# Mutational analysis of a nanobody against a cystatin domain-containing protein

The target was a cystatin domain-containing protein, with the sequence: MAGGWNLKEISSKLPEDVEKGFKEVTQHLVGASYEPVLYAGSQVVAGFNYMIICKQILSDKDATEHLVKLVINVFNEKWSIVDIDEIV

The starting nanobody, numbered sequentially rather than by an antibody scheme, was: QVQLVESGGGLVQAGGSLRLSCAASERGRRPLAMGWFRQAPGKEREFVAAILRFNGYPDYADSVKGRFTISRDNNKNTISLQMNSLKPEDTAVYYCAAITRWYNDDFRDQFDHWGQGTQVTVSS

All structures and effects on binding were computed rather than measured, each effect being judged from a predicted interface.

1. Grafting L32D and R53A onto the starting design greatly loosened its predicted grip. Binder Leu32 had rested against target Ile81 and Asp83, while binder Arg53 had formed salt bridges with target Asp83 and Asp85 and a hydrogen bond to the Ile84 backbone. The variant could not be placed reliably. Removing a positive charge and adding a negative one probably suited this acidic strand poorly, although the two effects were not separated.

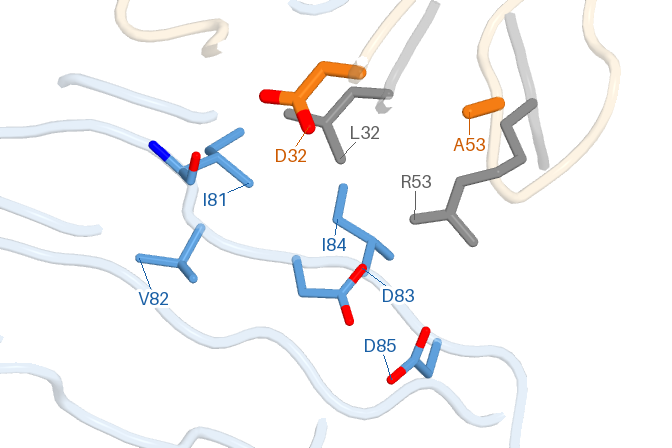
L32D and R53A near target Ile81 to Asp85, with old side chains in gray, new ones in orange and target residues in blue. In every panel, a dashed line is a polar contact in that particular model; only those that persist from model to model count as bonds in the text.

2. The next pair, R30N and F54L, made little difference to predicted binding and was not kept. Binder Asn30 lost the arginine's salt bridges to target Asp83 and Asp85, although binder Arg29 gained contact with Asp83. Leu54 lay against target Ile84 as phenylalanine had. The Arg30 salt bridges thus appeared dispensable here, perhaps because its neighbour compensated.

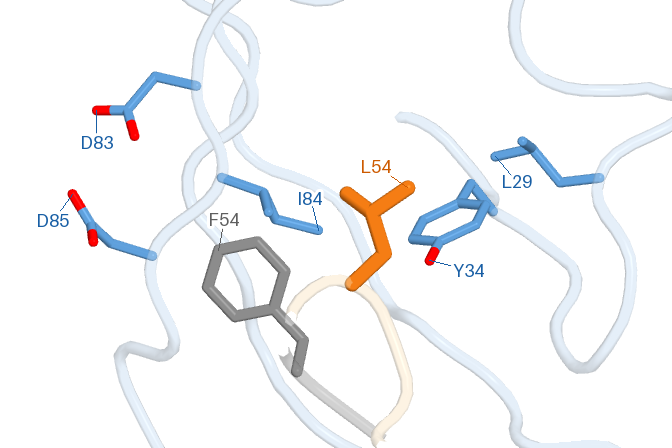
F54L with target Leu29, Tyr34 and Asp83 to Asp85.

3. For R53G with R101K, the computed change in binding was a large decrease. Binder Arg101, in CDR3, had hydrogen-bonded to target Asn73 and Ser80 and packed against Ser80 and Val82. Lysine kept the charge but offered fewer hydrogen-bond donors, while glycine removed the side chain that had paired with the target's aspartates. No dependable binding mode emerged, and either mutation could have been responsible.

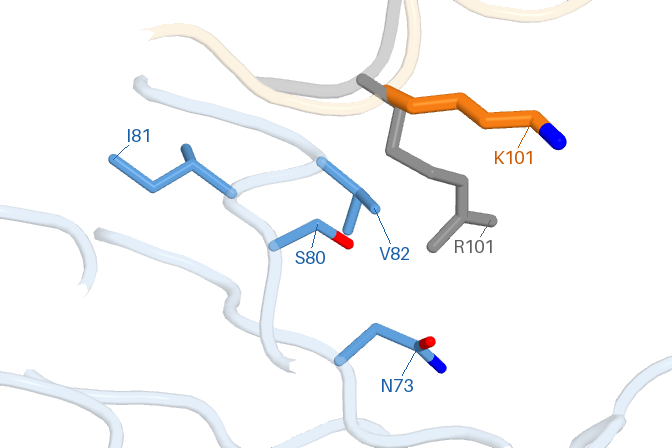
R101K, laid onto the earlier design's pose, with target Asn73 and Ser80 to Val82.

4. Following R53G and N55D, the complex was predicted to be far less stable. Binder Asn55 had only brushed target Val30, Gly31, Ala32 and Leu58, and the variant's placement was uncertain. Every variant lacking Arg53 had now fared badly, suggesting that its salt bridges anchored CDR2, although it was never mutated alone.

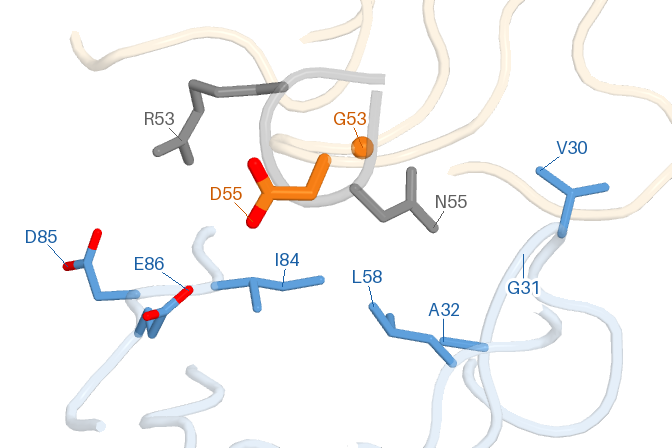
N55D and R53G, laid onto the earlier design's pose, with target Val30 to Ala32, Leu58 and Ile84 to Glu86.

5. W102S in the binder weakened predicted binding. Trp102 had packed against target Leu29 and Ile81 and shared a backbone hydrogen bond with Ile81. Serine touched target Val82 instead, and the nanobody shifted. Binder Tyr103 took over the contacts with Ile81, while Leu32 lost its packing and Arg101 its bond to target Ser80. The large ring probably helped hold CDR3 in register along the target strand.

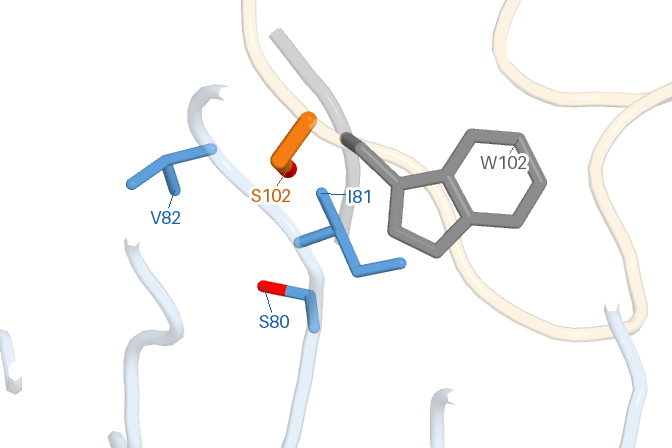
W102S, with the old binder laid onto the new pose, beside target Ser80 to Val82.

6. The L32N form of the binder was predicted to grip far less tightly. Asparagine is close to leucine in size but polar, and no trustworthy arrangement of the complex was found with it. This single mutation suggested that the nonpolar contact of CDR1 with target Ile81 and its surroundings mattered in its own right.

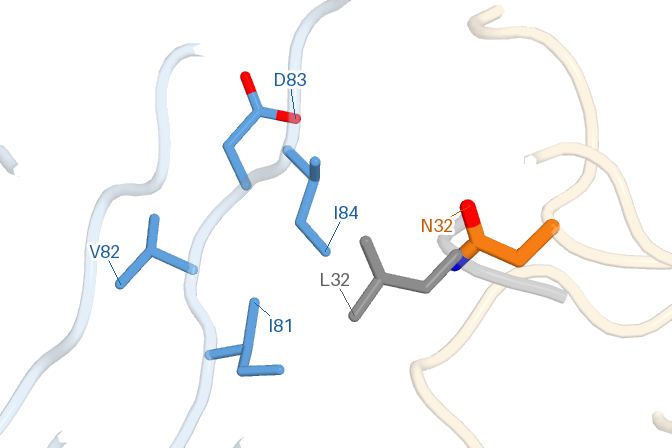
L32N with target Ile81 to Ile84.

7. Introducing N104P and D105E into the starting design improved its predicted grip, making this the best design so far. Binder Pro104 gave up asparagine's hydrogen bond to the backbone of target Glu24, but packed against both Glu24 and Val25 in the helix. Neither residue at binder position 105 held a lasting contact. Proline may have added nonpolar contact and stiffened CDR3, although the gain belonged to the pair.

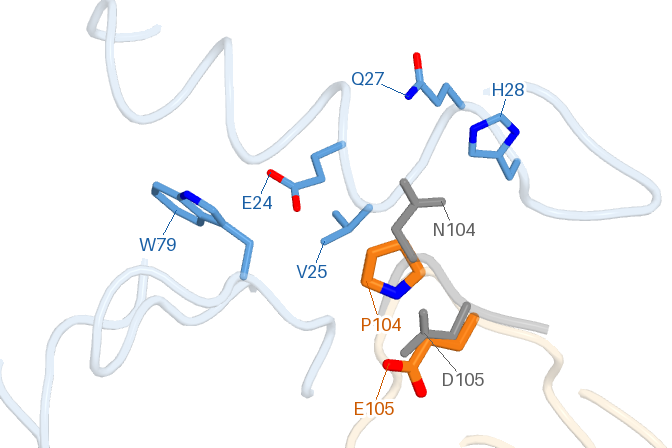
N104P and D105E with target Glu24, Val25, Gln27, His28 and Trp79.

8. The next mutation, P58I, helped predicted binding and was carried forward. Neither proline nor isoleucine at this CDR2 position engaged the target consistently, so the contacts did not explain the improvement. An indirect effect on the loop's shape was possible.

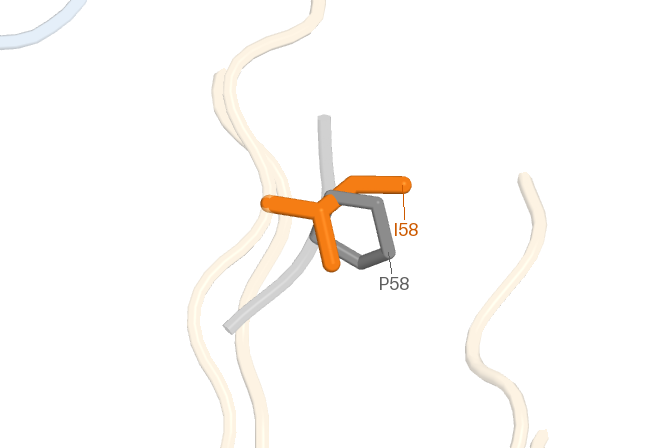
P58I, with no target residue near enough to be drawn.

9. For L32F with W102Y, computed binding fell sharply relative to the best design so far. Binder Leu32 had lain along target Ile81, Val82 and Asp83, whereas phenylalanine met Leu29, Ile81 and Ile84. Binder Tyr102 preserved the backbone bond to Ile81 and packed against it and Leu29. Elsewhere, binder Tyr103 gained contact with target Trp79, and Phe54 lost a backbone hydrogen bond to target Gln56. The bulkier Phe32 may have disturbed CDR2, but the smaller ring at 102 could also have contributed.

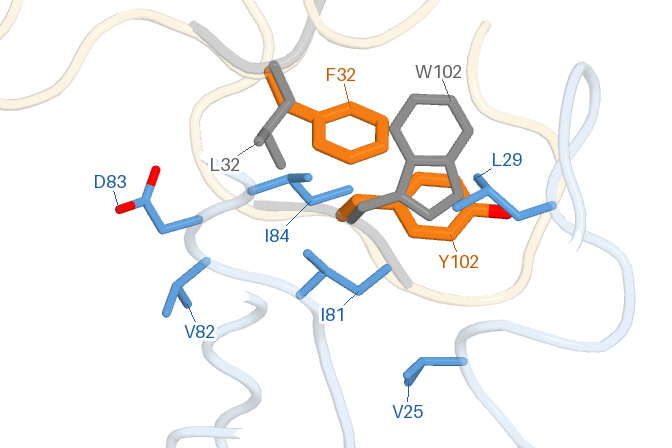
L32F and W102Y with target Val25, Leu29 and Ile81 to Ile84.

10. Following P104V, the modelled complex was less stable. Valine touched target Glu24 and Val25 just as proline had, and binder Arg101 and Trp102 even gained packing against target Asn73 and Ile81, respectively. Since the contacts did not account for the loss, proline's advantage may have lain in restraining the backbone.

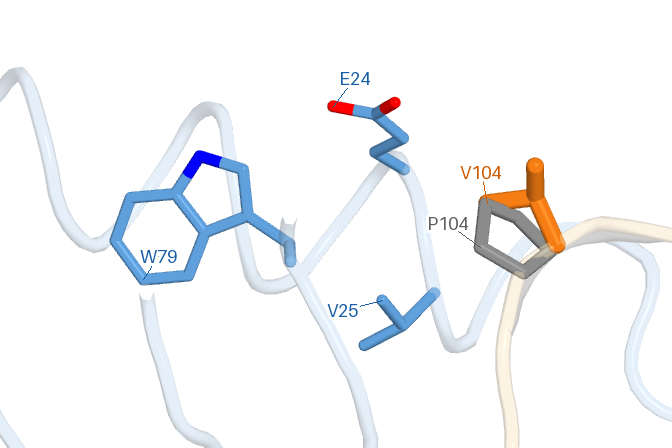
P104V with target Glu24, Val25 and Trp79.

11. L52F and Y57E in the binder's CDR2 weakened predicted binding. Tyr57 had covered target Val30 and Gly31, but glutamate only grazed Gly31, and Phe52 lost leucine's faint contact with Val30. New contacts from binder Leu32 to target Ile84, and from binder Phe54 to target Tyr34 and Ile81, did not compensate. A charged side chain was probably a poor substitute for a ring against this nonpolar loop, though L52F may have shared the cost.

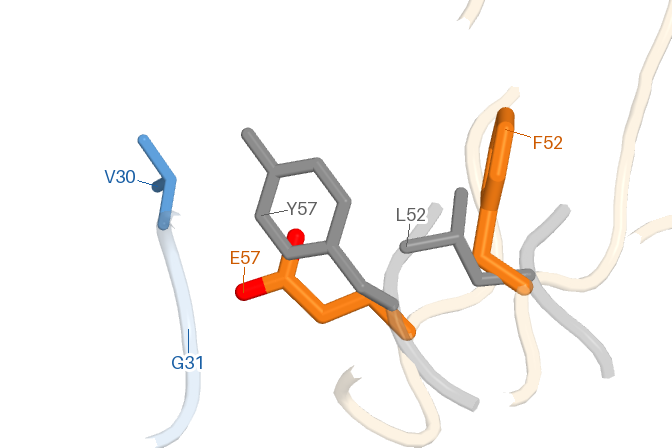
Y57E and L52F with target Val30 and Gly31.

12. The form carrying R30Y and Y103L was predicted to hold the target much less tightly. Binder Arg30's salt bridge to target Asp85 disappeared, and tyrosine found no stable partner. Binder Tyr103 had packed against target Lys78 and Ser80, whereas leucine scarcely reached Trp79 and Ser80, and the nanobody moved. Because variant 2 had tolerated losing Arg30, suspicion fell on the missing ring at 103, although tyrosine at 30 might itself have been disruptive.

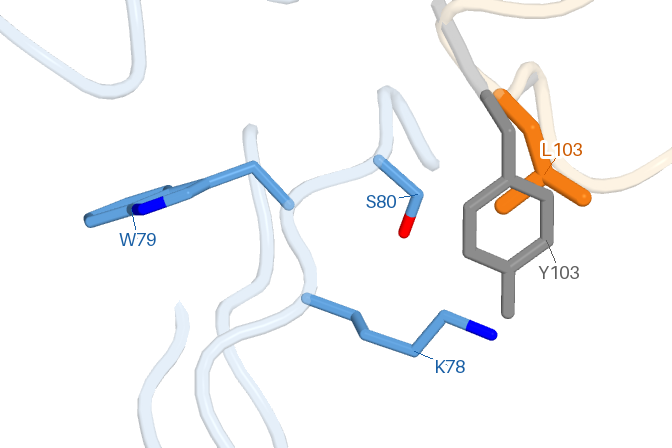
Y103L with target Lys78, Trp79 and Ser80.

13. Grafting Y57W onto the best design so far left its predicted grip about the same, and tyrosine was retained. Tryptophan covered the same target residues, Val30 and Gly31. Together with variant 11, this suggested that an aromatic face mattered more here than the tyrosine hydroxyl.

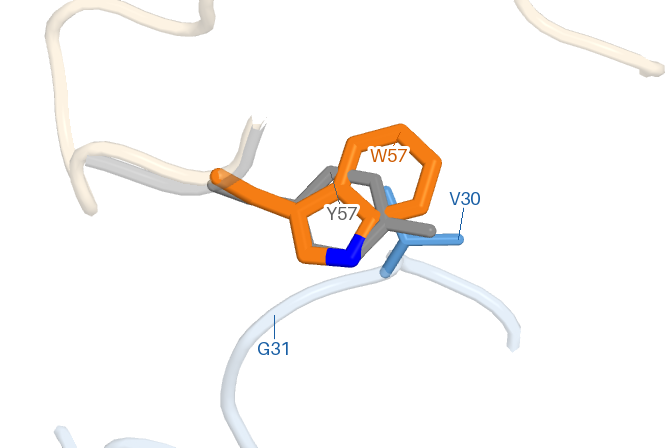
Y57W with target Val30 and Gly31.

14. The combination of N55S and F107A hurt predicted binding severely. Binder Ser55 reproduced asparagine's hydrogen bond to the target Val30 backbone and its packing against Gly31. Ala107 lost only a glancing contact with Val30, while binder Arg53, Phe54 and Trp102 gained contacts. The interface therefore offered little explanation. Phe107 may have supported the shape of CDR3, but it was not tested alone.

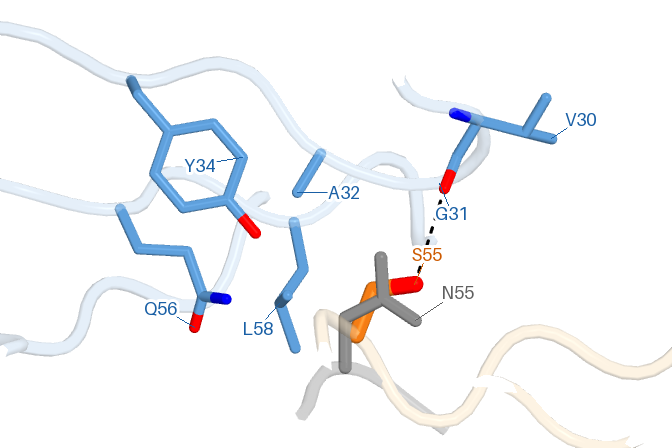
N55S with target Val30 to Ala32, Tyr34, Gln56 and Leu58.

15. For L52I with N55D, the computed change in binding was an increase, and both were kept. Binder Asp55 stayed against target Gly31 but lost the hydrogen bond to the Val30 backbone, and Ile52 lost leucine's marginal contact with Val30. Binder Trp102 gained packing against target Ile81, hinting at a subtle resettling, though the local contacts did not explain the gain. That N55D was acceptable here pointed further to R53G as the liability in variant 4.

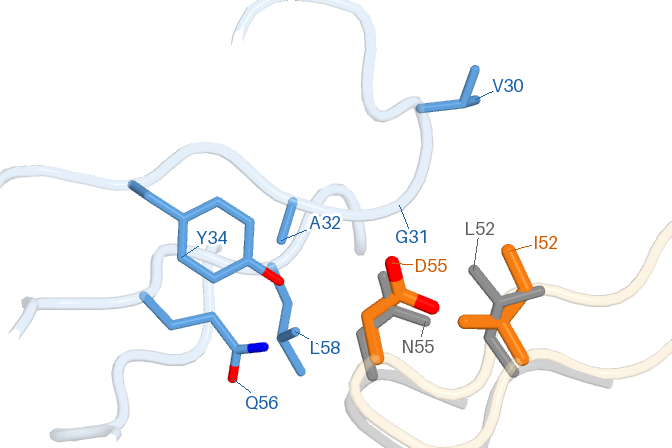
N55D and L52I with target Val30 to Ala32, Tyr34, Gln56 and Leu58.

16. Following F54Y, the predicted complex was much less stable. Binder Phe54 had packed against target Leu29 and Ile84. Tyrosine kept the Ile84 contact and the backbone hydrogen bond to target Gln56, but exchanged Leu29 for Tyr34. Since leucine had been tolerated in variant 2, this site appeared to favour a wholly nonpolar side chain, perhaps because a hydroxyl was costly to bury.

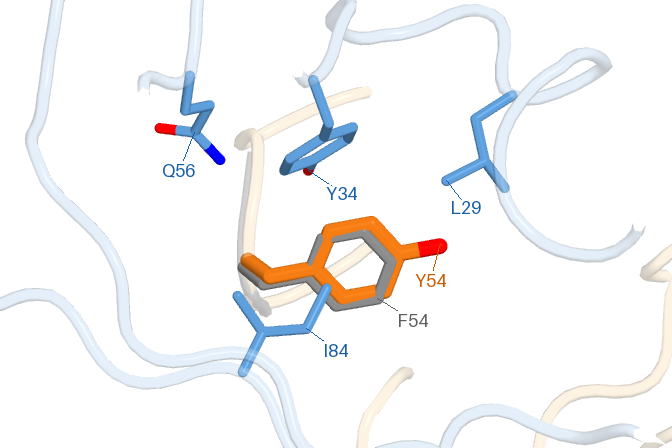
F54Y with target Leu29, Tyr34, Gln56 and Ile84.

17. T100W in the binder left predicted binding essentially as it was, and was not adopted. Threonine had skimmed target Val82, and the much larger tryptophan made only slight contact with Ile81 and Val82. Extra bulk at this CDR3 position apparently found little to pack against.

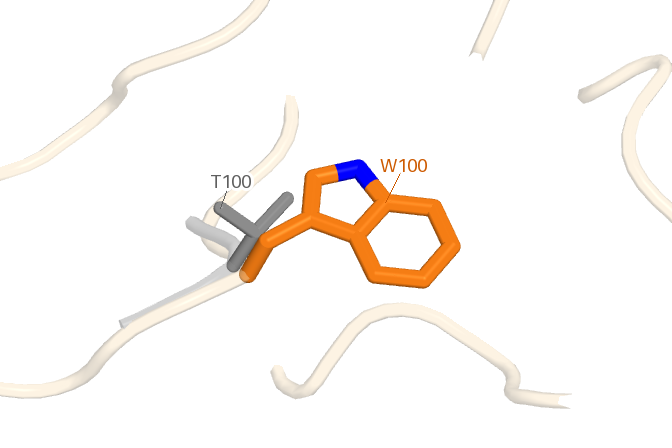
T100W, with no target residue near enough to be drawn.

The best design overall was variant 15, which carried L52I, N55D, P58I, N104P and D105E. It had a confidently modelled interface and was predicted to bind far better than the starting nanobody.

Its sequence was: QVQLVESGGGLVQAGGSLRLSCAASERGRRPLAMGWFRQAPGKEREFVAAIIRFDGYIDYADSVKGRFTISRDNNKNTISLQMNSLKPEDTAVYYCAAITRWYPEDFRDQFDHWGQGTQVTVSS

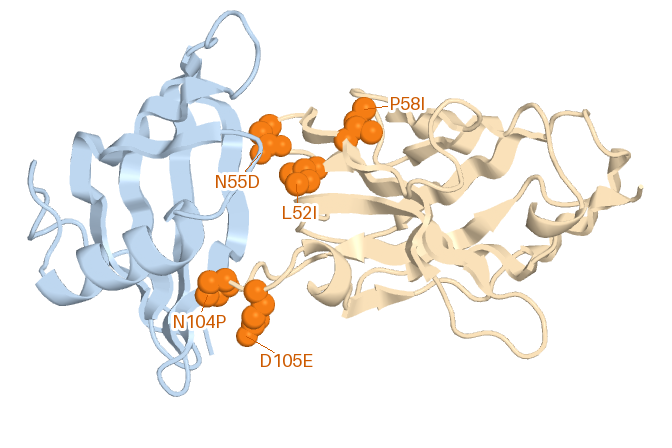
The final complex, with the target in pale blue, the binder in pale orange and side chains that differ from the start as orange spheres.

Overall, the predictions favoured a binder that matched the target strand from Lys78 to Asp85. This called for arginine at binder position 53 to meet Asp83 and Asp85, leucine at 32 against Ile81, and tryptophan at 102 to span Leu29 and Ile81 while pairing with the strand's backbone. Binder Arg101 and Tyr103 packed around target Ser80, although their value was inferred only from paired mutations, and Arg30 appeared more replaceable. Around this core, the predictions favoured a nonpolar side chain at 54, an aromatic ring at 57 over target Val30 and Gly31, and proline at 104 against the helix. Isoleucine at 58, and Ile52 together with Asp55, helped for less evident reasons. The changes to avoid were a polar residue at 32, serine at 102, tyrosine at 54 and valine at 104, and probably also the removal of Arg53 or Phe107.